Mutations at the interface of a minibinder with SufU

The binder covered a surface of SufU, an Fe-S cluster assembly sulfur transfer protein from Gammaproteobacteria, that comprised a helix near the N-terminus, a cysteine-bearing region and a basic patch near the C-terminus. All structures and outcomes were computed, with the effect of each change inferred from how the modelled interface scored, and none was measured.

Target sequence: MLNENKNLYKDKLLQHFKQPKNKHSAPFDAHMLTARGSNPRCGDDIELGVSLAHINGIKHIEHVGFRGRACSICIASASMMTEVVSNLTCQEALKLANTMQAWIKDTSIDERHIPELLQPLLAVRGHPARHKCVLLAWNALASALSIDAPKLTTAE

Starting 75-residue binder: WTRERRIFLRFVKKLEAADNEEEQERILEEFKIEFEGIEKDSSIAYRLYHLLQDFVELGLTEEEIMELFEIFEED

A model of the two together, with the target as the first chain:
């Protein structure tokens, strides 16, 4: 069987929609970086909150949470994102966000470079109309991390 | 949400009976048109539309999609 994981991918997506990780009901602390992901045509409207830690002069993501209302795929993607980017450097998280944009749209990306936790999102690759939903949280993350980057000269 | 639920379930049934992707797309478009006339908040209409897309694209059962509807209804 080429892909016995179709039902597993569905089950993981549903799990993350029903019980999303790091979803908040209250506003984020004033110290957190925030960014909004919004798609009014699709009713997706989320806000990310990111806290950073500095370790040996390098910015690391300490925590990412999200809040708001969105379609099931957007919520599942945001939930998965918050788990995989915890404790990454900001540079690593931005690289992953860029890889996700390519990976969802272009099947030439080696899937072994994509964390296993994100692989259920493969279920939407065949559905271009859902790509914005999948990527909304990732785009918001990139925005949040870029705002705190007066030193970013090459990643822009 | 009673009217919204009844309409949503009707379209779930229509999608279950559809024979191909072209028919499914037509049914989804029909939902958008019908629901725009009922729901003041267009974001709710689009989120329910995406729920029907999930039903088709992810191969959900009727029980699974109605469970997601109920989560949405509580929100």
């Amino acid at each position: 069987m080429l892909n016995e994981n179709k039902n597993l991918y569905k089950d993981k997506l549903l799990q993350h929609f029903k019980q999303p990780k790091n979803k908040h009901s209250a506003p984020f602390d004033a110290h957190m970086l925030t960014a909004r992901g919004s798609n009014p045509r699709c009713g997706d409207d989320i806000e990310l909150g990111v806290s950073l830690a500095h370790i040996n002069g390098i910015k690391h993501i300490e925590h990412v949470g999200f809040r708001g209302r969105a379609c099931s795929i957007c919520i599942a993607s945001a939930s998965m994102m918050t788990e995989v980017v915890s404790n990454l450097t900001c540079q690593e998280a931005l690289k992953l966000a860029n890889t996700m944009q390519a990976w969802i749209k272009d099947t030439s990306i080696d899937e072994r470079h994509i964390p296993e936790l994100l692989q259920p999102l493969l279920a939407v690759r065949g559905h271009p109309a859902r790509h914005k939903c999948v990527l909304l949280a990732w785009n918001a993350l990139a925005s949040a991390l870029s705002i705190d980057a007066p030193k970013l000269t090459t990643a822009e | 949400w009673t009217r919204e639920r009844r309409i949503f379930l009707r379209f779930v049934k229509k999608l279950e009976a559809a024979d191909n992707e072209e028919e499914q797309e037509r049914i989804l478009e029909e939902f958008k048109i019908e629901f725009e006339g009922i729901e003041k908040d267009s974001s709710i209409a689009y989120r329910l539309y995406h729920l029907l897309q999930d039903f088709v694209e992810l191969g959900l059962t009727e029980e699974e999609i109605m469970e997601l509807f109920e989560i949405f209804e509580e929100d």

Helix 3 of the binder ran from target Arg41 and Cys42 past Ser72 to His127 and Arg130. Helix 4 and the preceding loop lay against target Lys10, Leu14, Phe17 and Lys18. Each step mutated the best binder so far, called the parent sequence, and was compared with it.

Step 1. E64L and I71L were made in helix 4. Binder Glu64 had formed a salt bridge with target Lys10 and rested on Leu14 near the like-charged Asp11, while binder Ile71 lay against target Phe17 and Lys18. The pair was predicted to be severely damaging and was dropped. No reliable binding arrangement emerged; the loss of charge at position 64 may have contributed, but the mutations were not separated.

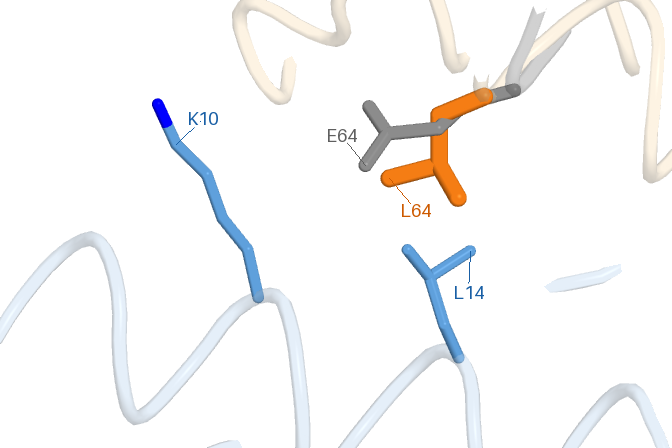
E64L near target Lys10 and Leu14, with the old side chain in gray, the new one in orange and target residues in blue. In every panel, a dashed line is a polar contact in that particular model; the text follows the consensus of the predictions, so the two can differ.

Step 2. Y46E replaced a helix 3 tyrosine that had rested on target Arg41 and Cys42. The variant scored below the parent sequence and was discarded. Glutamate hardly reached either residue, and binder His50 lost contact with target Cys71. Covering this patch apparently mattered more than offering the arginine an opposite charge.

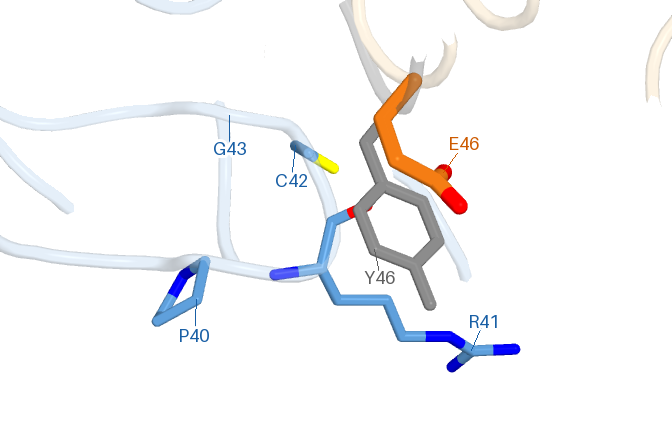
Y46E beside target Pro40, Arg41, Cys42 and Gly43.

Step 3. E64Q, E67F, L68I and F72L were combined in helix 4. Binder Glu64 and Glu67 had paired with target Lys10 and Lys18, respectively; binder Leu68 had touched target Leu14, Phe17 and Lys18, and binder Phe72 had grazed target Ala70. Binding was predicted to weaken greatly, so the parent sequence stayed. The model could not place the variant with confidence. Removing the acidic partners of the lysines was a plausible cause, though the hydrophobic face had also been reshaped.

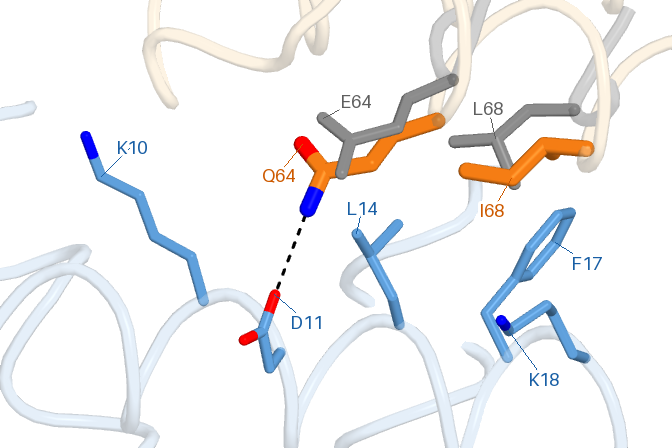
L68I and E64Q with target Lys10, Asp11, Leu14, Phe17 and Lys18.

Step 4. E57Y altered a helix 3 glutamate that had contacted target His127 and formed a salt bridge with Arg130. The mutation was predicted to be advantageous and was carried forward. Tyrosine touched the same residues without the charge pairing, and binder His50 gained a backbone hydrogen bond with target Arg130. That bond or the ring's packing may have compensated in this background.

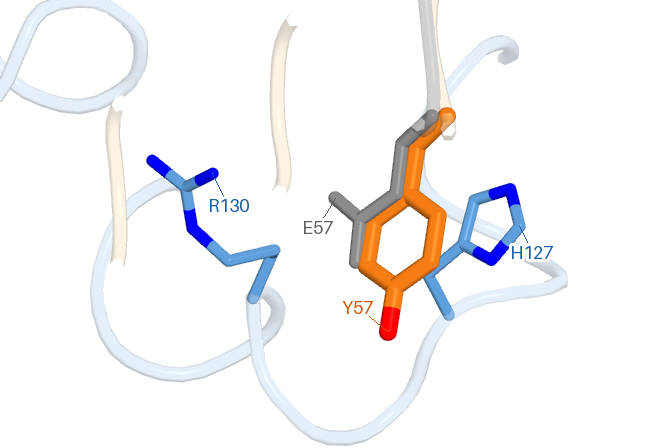
E57Y beside target His127 and Arg130.

Step 5. Y46R, Q53R, L68M and F72Y spanned both helices. Binder Tyr46 had covered target Arg41 and Cys42, and binder Gln53 had brushed target Ala129 and Arg130. Binder Leu68 had lain on target Leu14, Phe17 and Lys18, whereas binder Phe72 had no steady contact. The combination scored above the parent sequence and replaced it.

In the new binder, Arg46 kept the old packing and hydrogen-bonded to the backbone of target Pro40, Arg53 made no steady contact, and Met68 stayed on target Leu14 and Phe17. Binder Tyr72 met target Phe17 and Cys71 and hydrogen-bonded to the backbone of Ala70 and Ser72, as its added hydroxyl would allow. Binder Arg47 also bonded to the backbone of target Gly43. These backbone bonds probably helped, but no mutation could be credited individually.

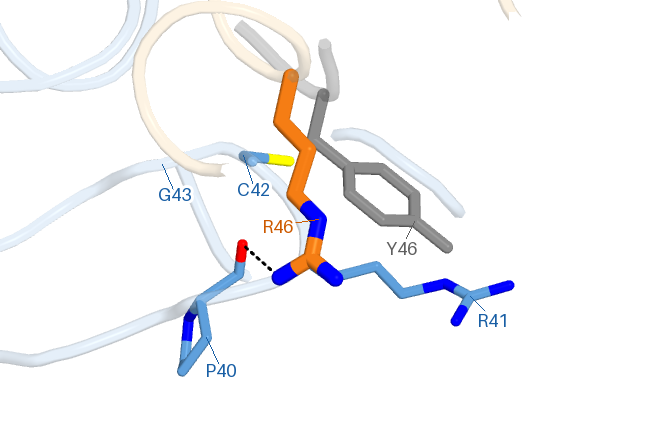
Y46R with target Pro40, Arg41, Cys42 and Gly43.

Step 6. D54E lengthened a helix 3 aspartate that had a hydrogen bond to target Ser72 and a salt bridge to Arg130. It was predicted to weaken binding and was not kept. Glutamate preserved both interactions and added packing on target Ile73 and Arg130, while binder Tyr57 lost a backbone hydrogen bond with target Lys6. The local contacts did not explain the decline, although the extra length may have shifted the helix.

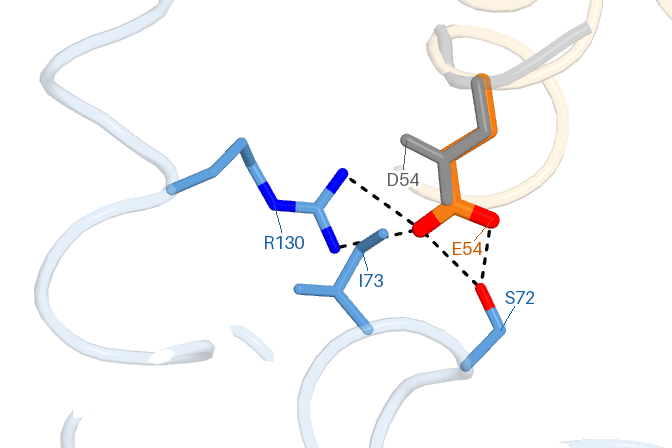
D54E among target Ser72, Ile73 and Arg130.

Step 7. R47K exchanged a helix 3 arginine that had hydrogen-bonded to the backbone of target Gly43 and lain against Gly43, Arg69, Ala70 and Cys71. The variant scored far below the parent sequence and was set aside. Lysine lost that bond and the Arg69 contact, and bonds from binder His50 to target Arg41 and binder Tyr57 to target Lys6 also disappeared. Since charge was conserved, the site probably depended on the reach and hydrogen-bonding geometry of arginine's guanidinium group.

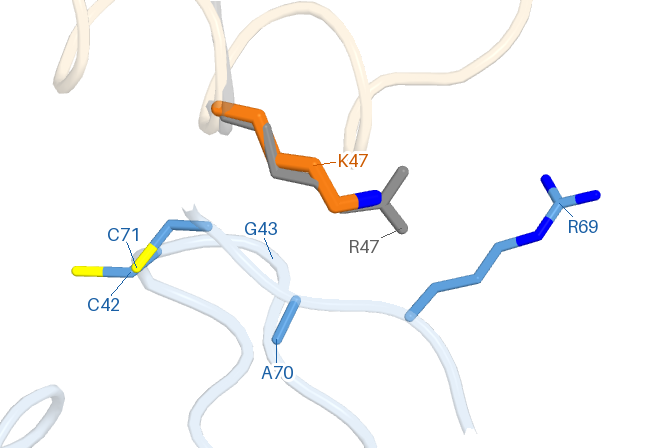
R47K with target Cys42, Gly43, Arg69, Ala70 and Cys71.

Step 8. D54T returned to the binder aspartate that linked target Ser72 and Arg130. The prediction was strongly damaging, and aspartate was retained. Threonine only skimmed target Ser72 and Ile73, forming neither of the original bonds. Binder Arg53 and Arg47 now lay near the like charges of target Arg130 and Arg69, and a new salt bridge from binder Asp75 to target Arg69 did not compensate. Together with step 6, this suggested that both the charge and the short length of aspartate mattered.

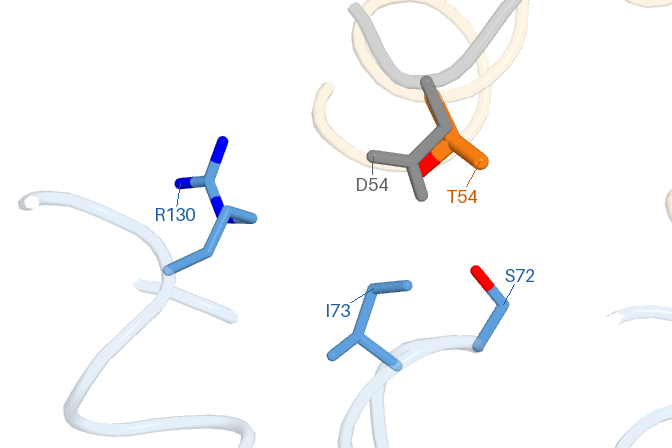
D54T among target Ser72, Ile73 and Arg130.

Step 9. R46G and E67Q were tested together. Binder Arg46 had engaged target Pro40, Arg41 and Cys42, and binder Glu67 had paired with target Lys18. Weaker binding was predicted, and neither mutation was adopted. Glycine left the patch almost uncovered, glutamine exchanged the salt bridge for a hydrogen bond, and binder Tyr72 lost its bond to target Ala70. Either substitution could have been responsible.

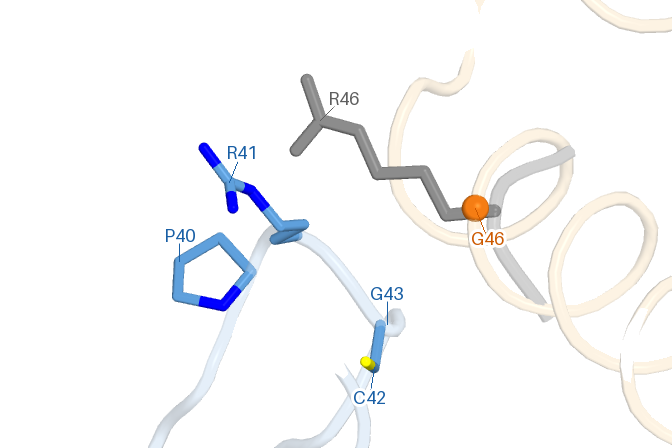
R46G beside target Pro40, Arg41, Cys42 and Gly43.

Step 10. E67W and I71E changed the helix 4 partner of target Lys18 and the isoleucine that lay on target Phe17 and Lys18. The pair scored well below the parent sequence and was dropped. Tryptophan rested on target Leu14 and Lys18, while the new glutamate touched only Phe17. The acid had thus moved from a lysine to an aromatic ring, probably a poor exchange, and binder Tyr72 again lost its bond to target Ala70.

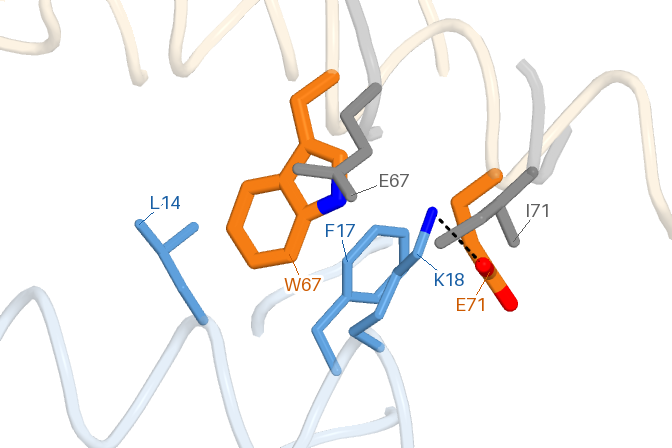
I71E and E67W with target Leu14, Phe17 and Lys18.

Step 11. R46V, G59L, E64D and D75S were introduced at once. Binder Arg46 had contacted target Pro40, Arg41 and Cys42; binder Gly59 had grazed target Lys10, with which binder Glu64 paired; and binder Asp75 had a backbone hydrogen bond with target Arg69. The set was predicted to be highly damaging and was discarded. Valine retained only target Cys42, leucine scarcely met Lys6 and Lys10, and serine had no steady partner, although aspartate kept the Lys10 salt bridge. Several losses may have added up.

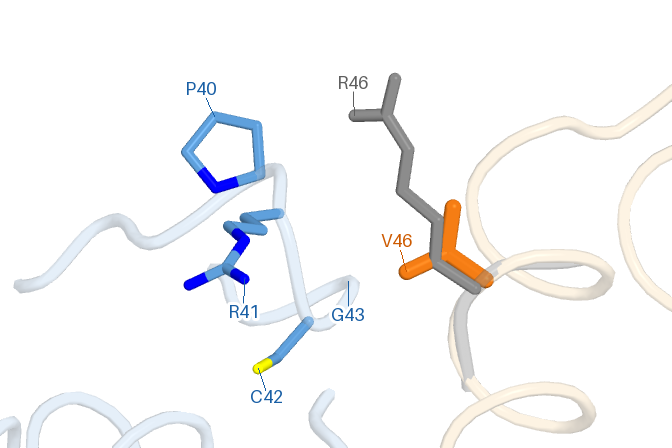
R46V beside target Pro40, Arg41, Cys42 and Gly43.

Step 12. Y57E restored the original glutamate in place of a tyrosine that now bonded to and rested on target His127 and had a backbone hydrogen bond with target Lys6. The reversion was predicted to strengthen binding and became the parent sequence. Glutamate kept only the His127 packing, and binder His50 lost its bond to target Arg41, so the contacts did not explain the gain. The contrast with step 4 suggested that the preference here depended on the mutations added in step 5.

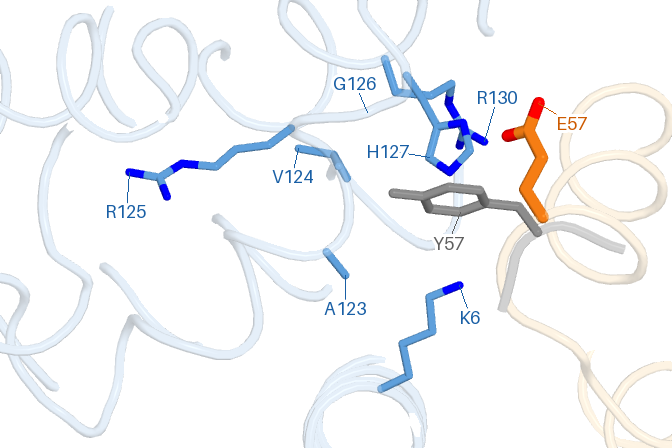
Y57E with target Lys6, Ala123, His127 and Arg130 among the residues drawn.

Step 13. E57G and M68R replaced the binder glutamate on target His127 and the binder methionine on target Leu14 and Phe17. This variant fell far below the parent sequence in score and was not retained. It had no dependable modelled position on the target. A charge on the hydrophobic patch and a helix-destabilizing glycine were both possible causes.

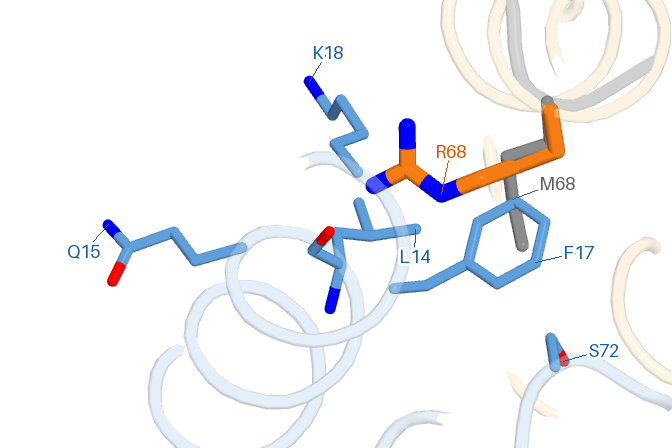
M68R, overlaid on the earlier design's pose, with target Leu14, Gln15, Phe17, Lys18 and Ser72.

Step 14. E64S and E67M substituted the helix 4 glutamates that paired with target Lys10 and Lys18. Binding was predicted to be much weaker, leaving the parent sequence unchanged. Serine hardly touched target Leu14, and methionine lay on Lys18 without a charge to match it. Binder Leu58 gained contact with target Lys10, but this apparently could not replace the salt bridges.

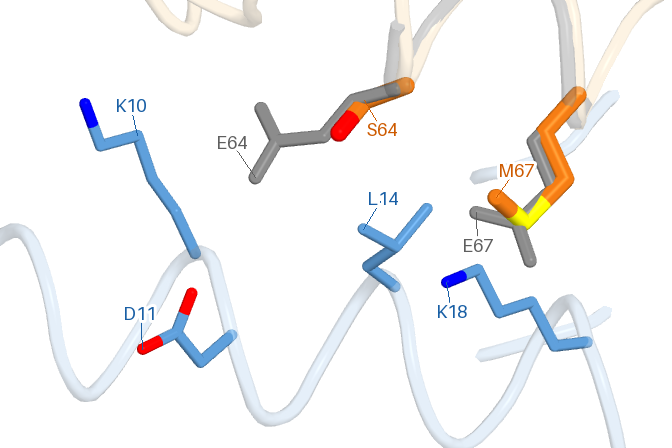
E64S and E67M with target Lys10, Asp11, Leu14 and Lys18.

Step 15. E64W alone changed the binder glutamate that paired with target Lys10 and lay by Asp11 and Leu14. It was predicted to be very damaging and was dropped. Tryptophan kept the Leu14 contact and removed the like charge near Asp11, but gave up the salt bridge. This pointed to the importance of pairing with Lys10, consistent with steps 1, 3 and 14, although the ring's bulk may also have interfered.

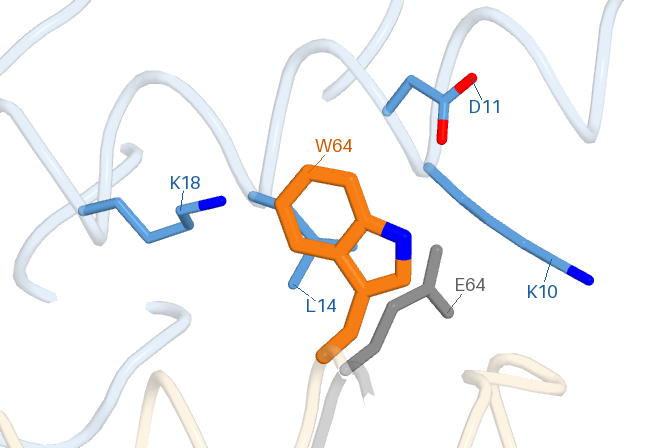
E64W with target Lys10, Asp11, Leu14 and Lys18.

Step 16. I71V shortened the helix 4 isoleucine lying on target Phe17 and Lys18. The mutation was predicted to be tolerated, with no clear gain, so isoleucine stayed. Valine held the same contacts, suggesting that a smaller branched hydrophobic side chain sufficed.

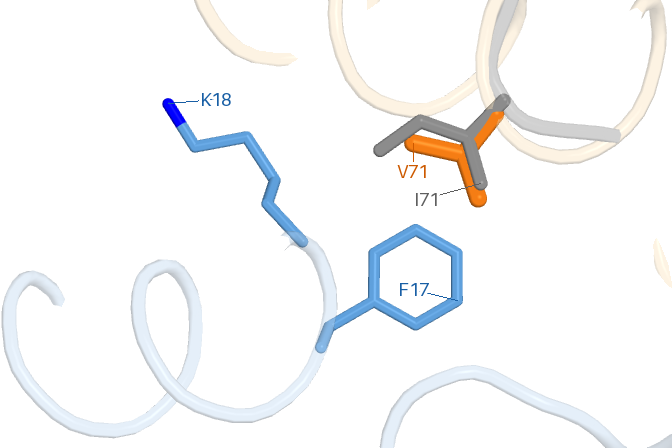
I71V against target Phe17 and Lys18.

Step 17. S43G and H50A were made in helix 3. Binder Ser43 had just brushed target Gly43, and binder His50 had rested on target Cys42 and Arg130. The pair scored above the parent sequence and was carried forward. Glycine remained marginal, alanine only lightly touched target Cys42, Cys71 and Arg130, and binder Glu57 regained its salt bridge with target Arg130. Removing the histidine ring may have freed that arginine, though a contribution from S43G could not be excluded.

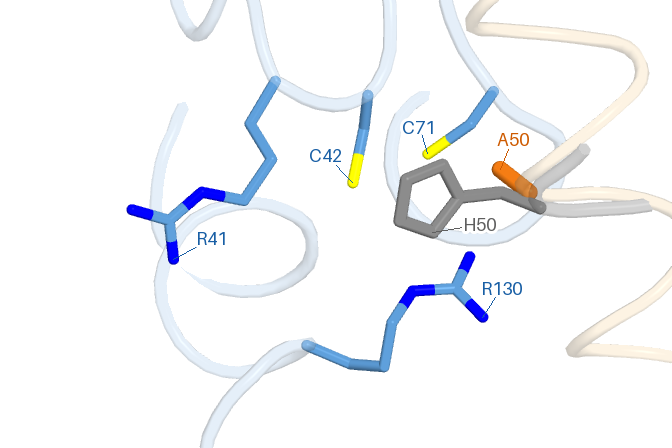
H50A with target Arg41, Cys42, Cys71 and Arg130.

Step 18. L60Q altered the leucine in the loop before helix 4, which had touched target Lys10 and Leu14. Predicted binding was essentially unchanged, and the parent sequence was kept. Glutamine retained only Lys10, binder Leu58 shifted from target Leu13 to Ile73 and Ala123, and binder Glu57 lost its salt bridge. These gains and losses may have balanced.

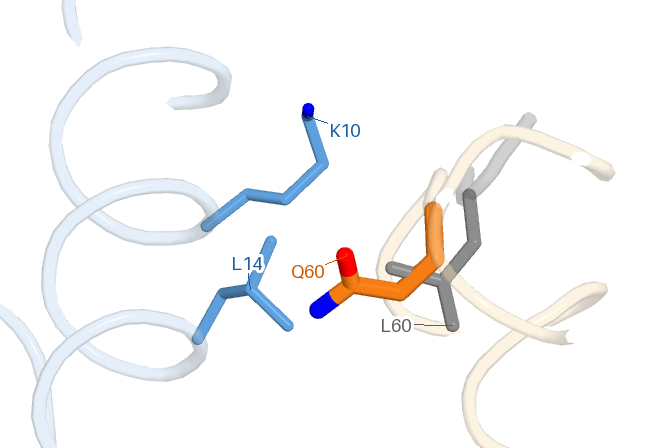
L60Q beside target Lys10 and Leu14.

Step 19. A45G and I71V combined a helix 3 position lacking steady target contact with the binder isoleucine on target Phe17 and Lys18. The variant scored about level with the parent sequence and did not replace it. Glycine likewise had no steady partner and valine preserved the packing, in agreement with step 16.

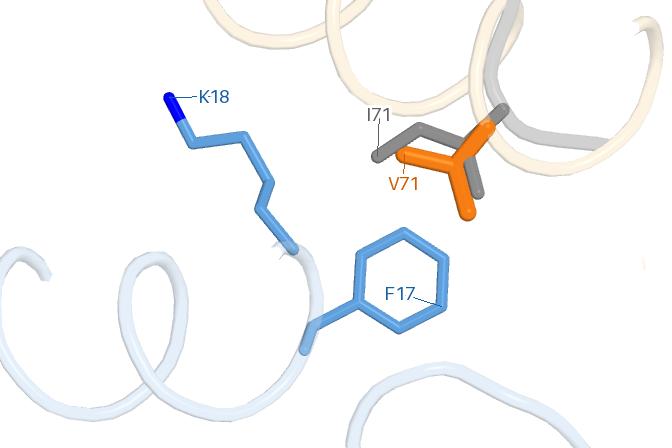
I71V with target Phe17 and Lys18.

The best design was that of step 17, carrying S43G, Y46R, H50A, Q53R, L68M and F72Y. It scored far above the starting binder, and its interface was predicted with confidence.

Final sequence: WTRERRIFLRFVKKLEAADNEEEQERILEEFKIEFEGIEKDSGIARRLYALLRDFVELGLTEEEIMEMFEIYEED

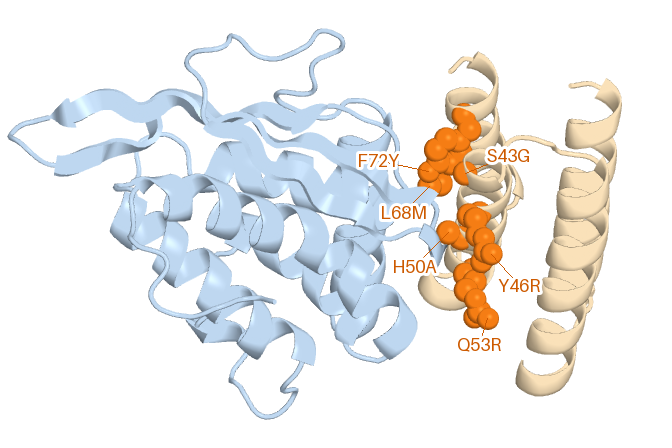
The final complex, with the target in pale blue, the binder in pale orange and side chains that differ from the start as orange spheres.

Overall, the predictions favored acidic binder residues facing the target's basic ones: Asp54 at target Ser72 and Arg130, Glu64 at target Lys10 and, on evidence only from combined mutations, Glu67 at target Lys18. They favored binder Arg47 against the target Gly43 backbone and a large side chain, arginine or tyrosine, at position 46 over target Arg41 and Cys42. Target Leu14 and Phe17 suited hydrophobic partners, with methionine or leucine at binder position 68 and isoleucine or valine at 71. Binder Tyr72, reaching the backbone of target Ala70 and Ser72, and a small residue at position 50 belonged to favorable combinations. Position 57 depended on context, and position 60 accepted glutamine.

The changes to avoid, according to the predictions, were lengthening or neutralizing binder Asp54, replacing Arg47 even with lysine, removing the charge at position 64, and putting glutamate or a small residue at position 46. Charged residues at binder positions 68 and 71 also appeared unfavorable, though each was tested only alongside another mutation.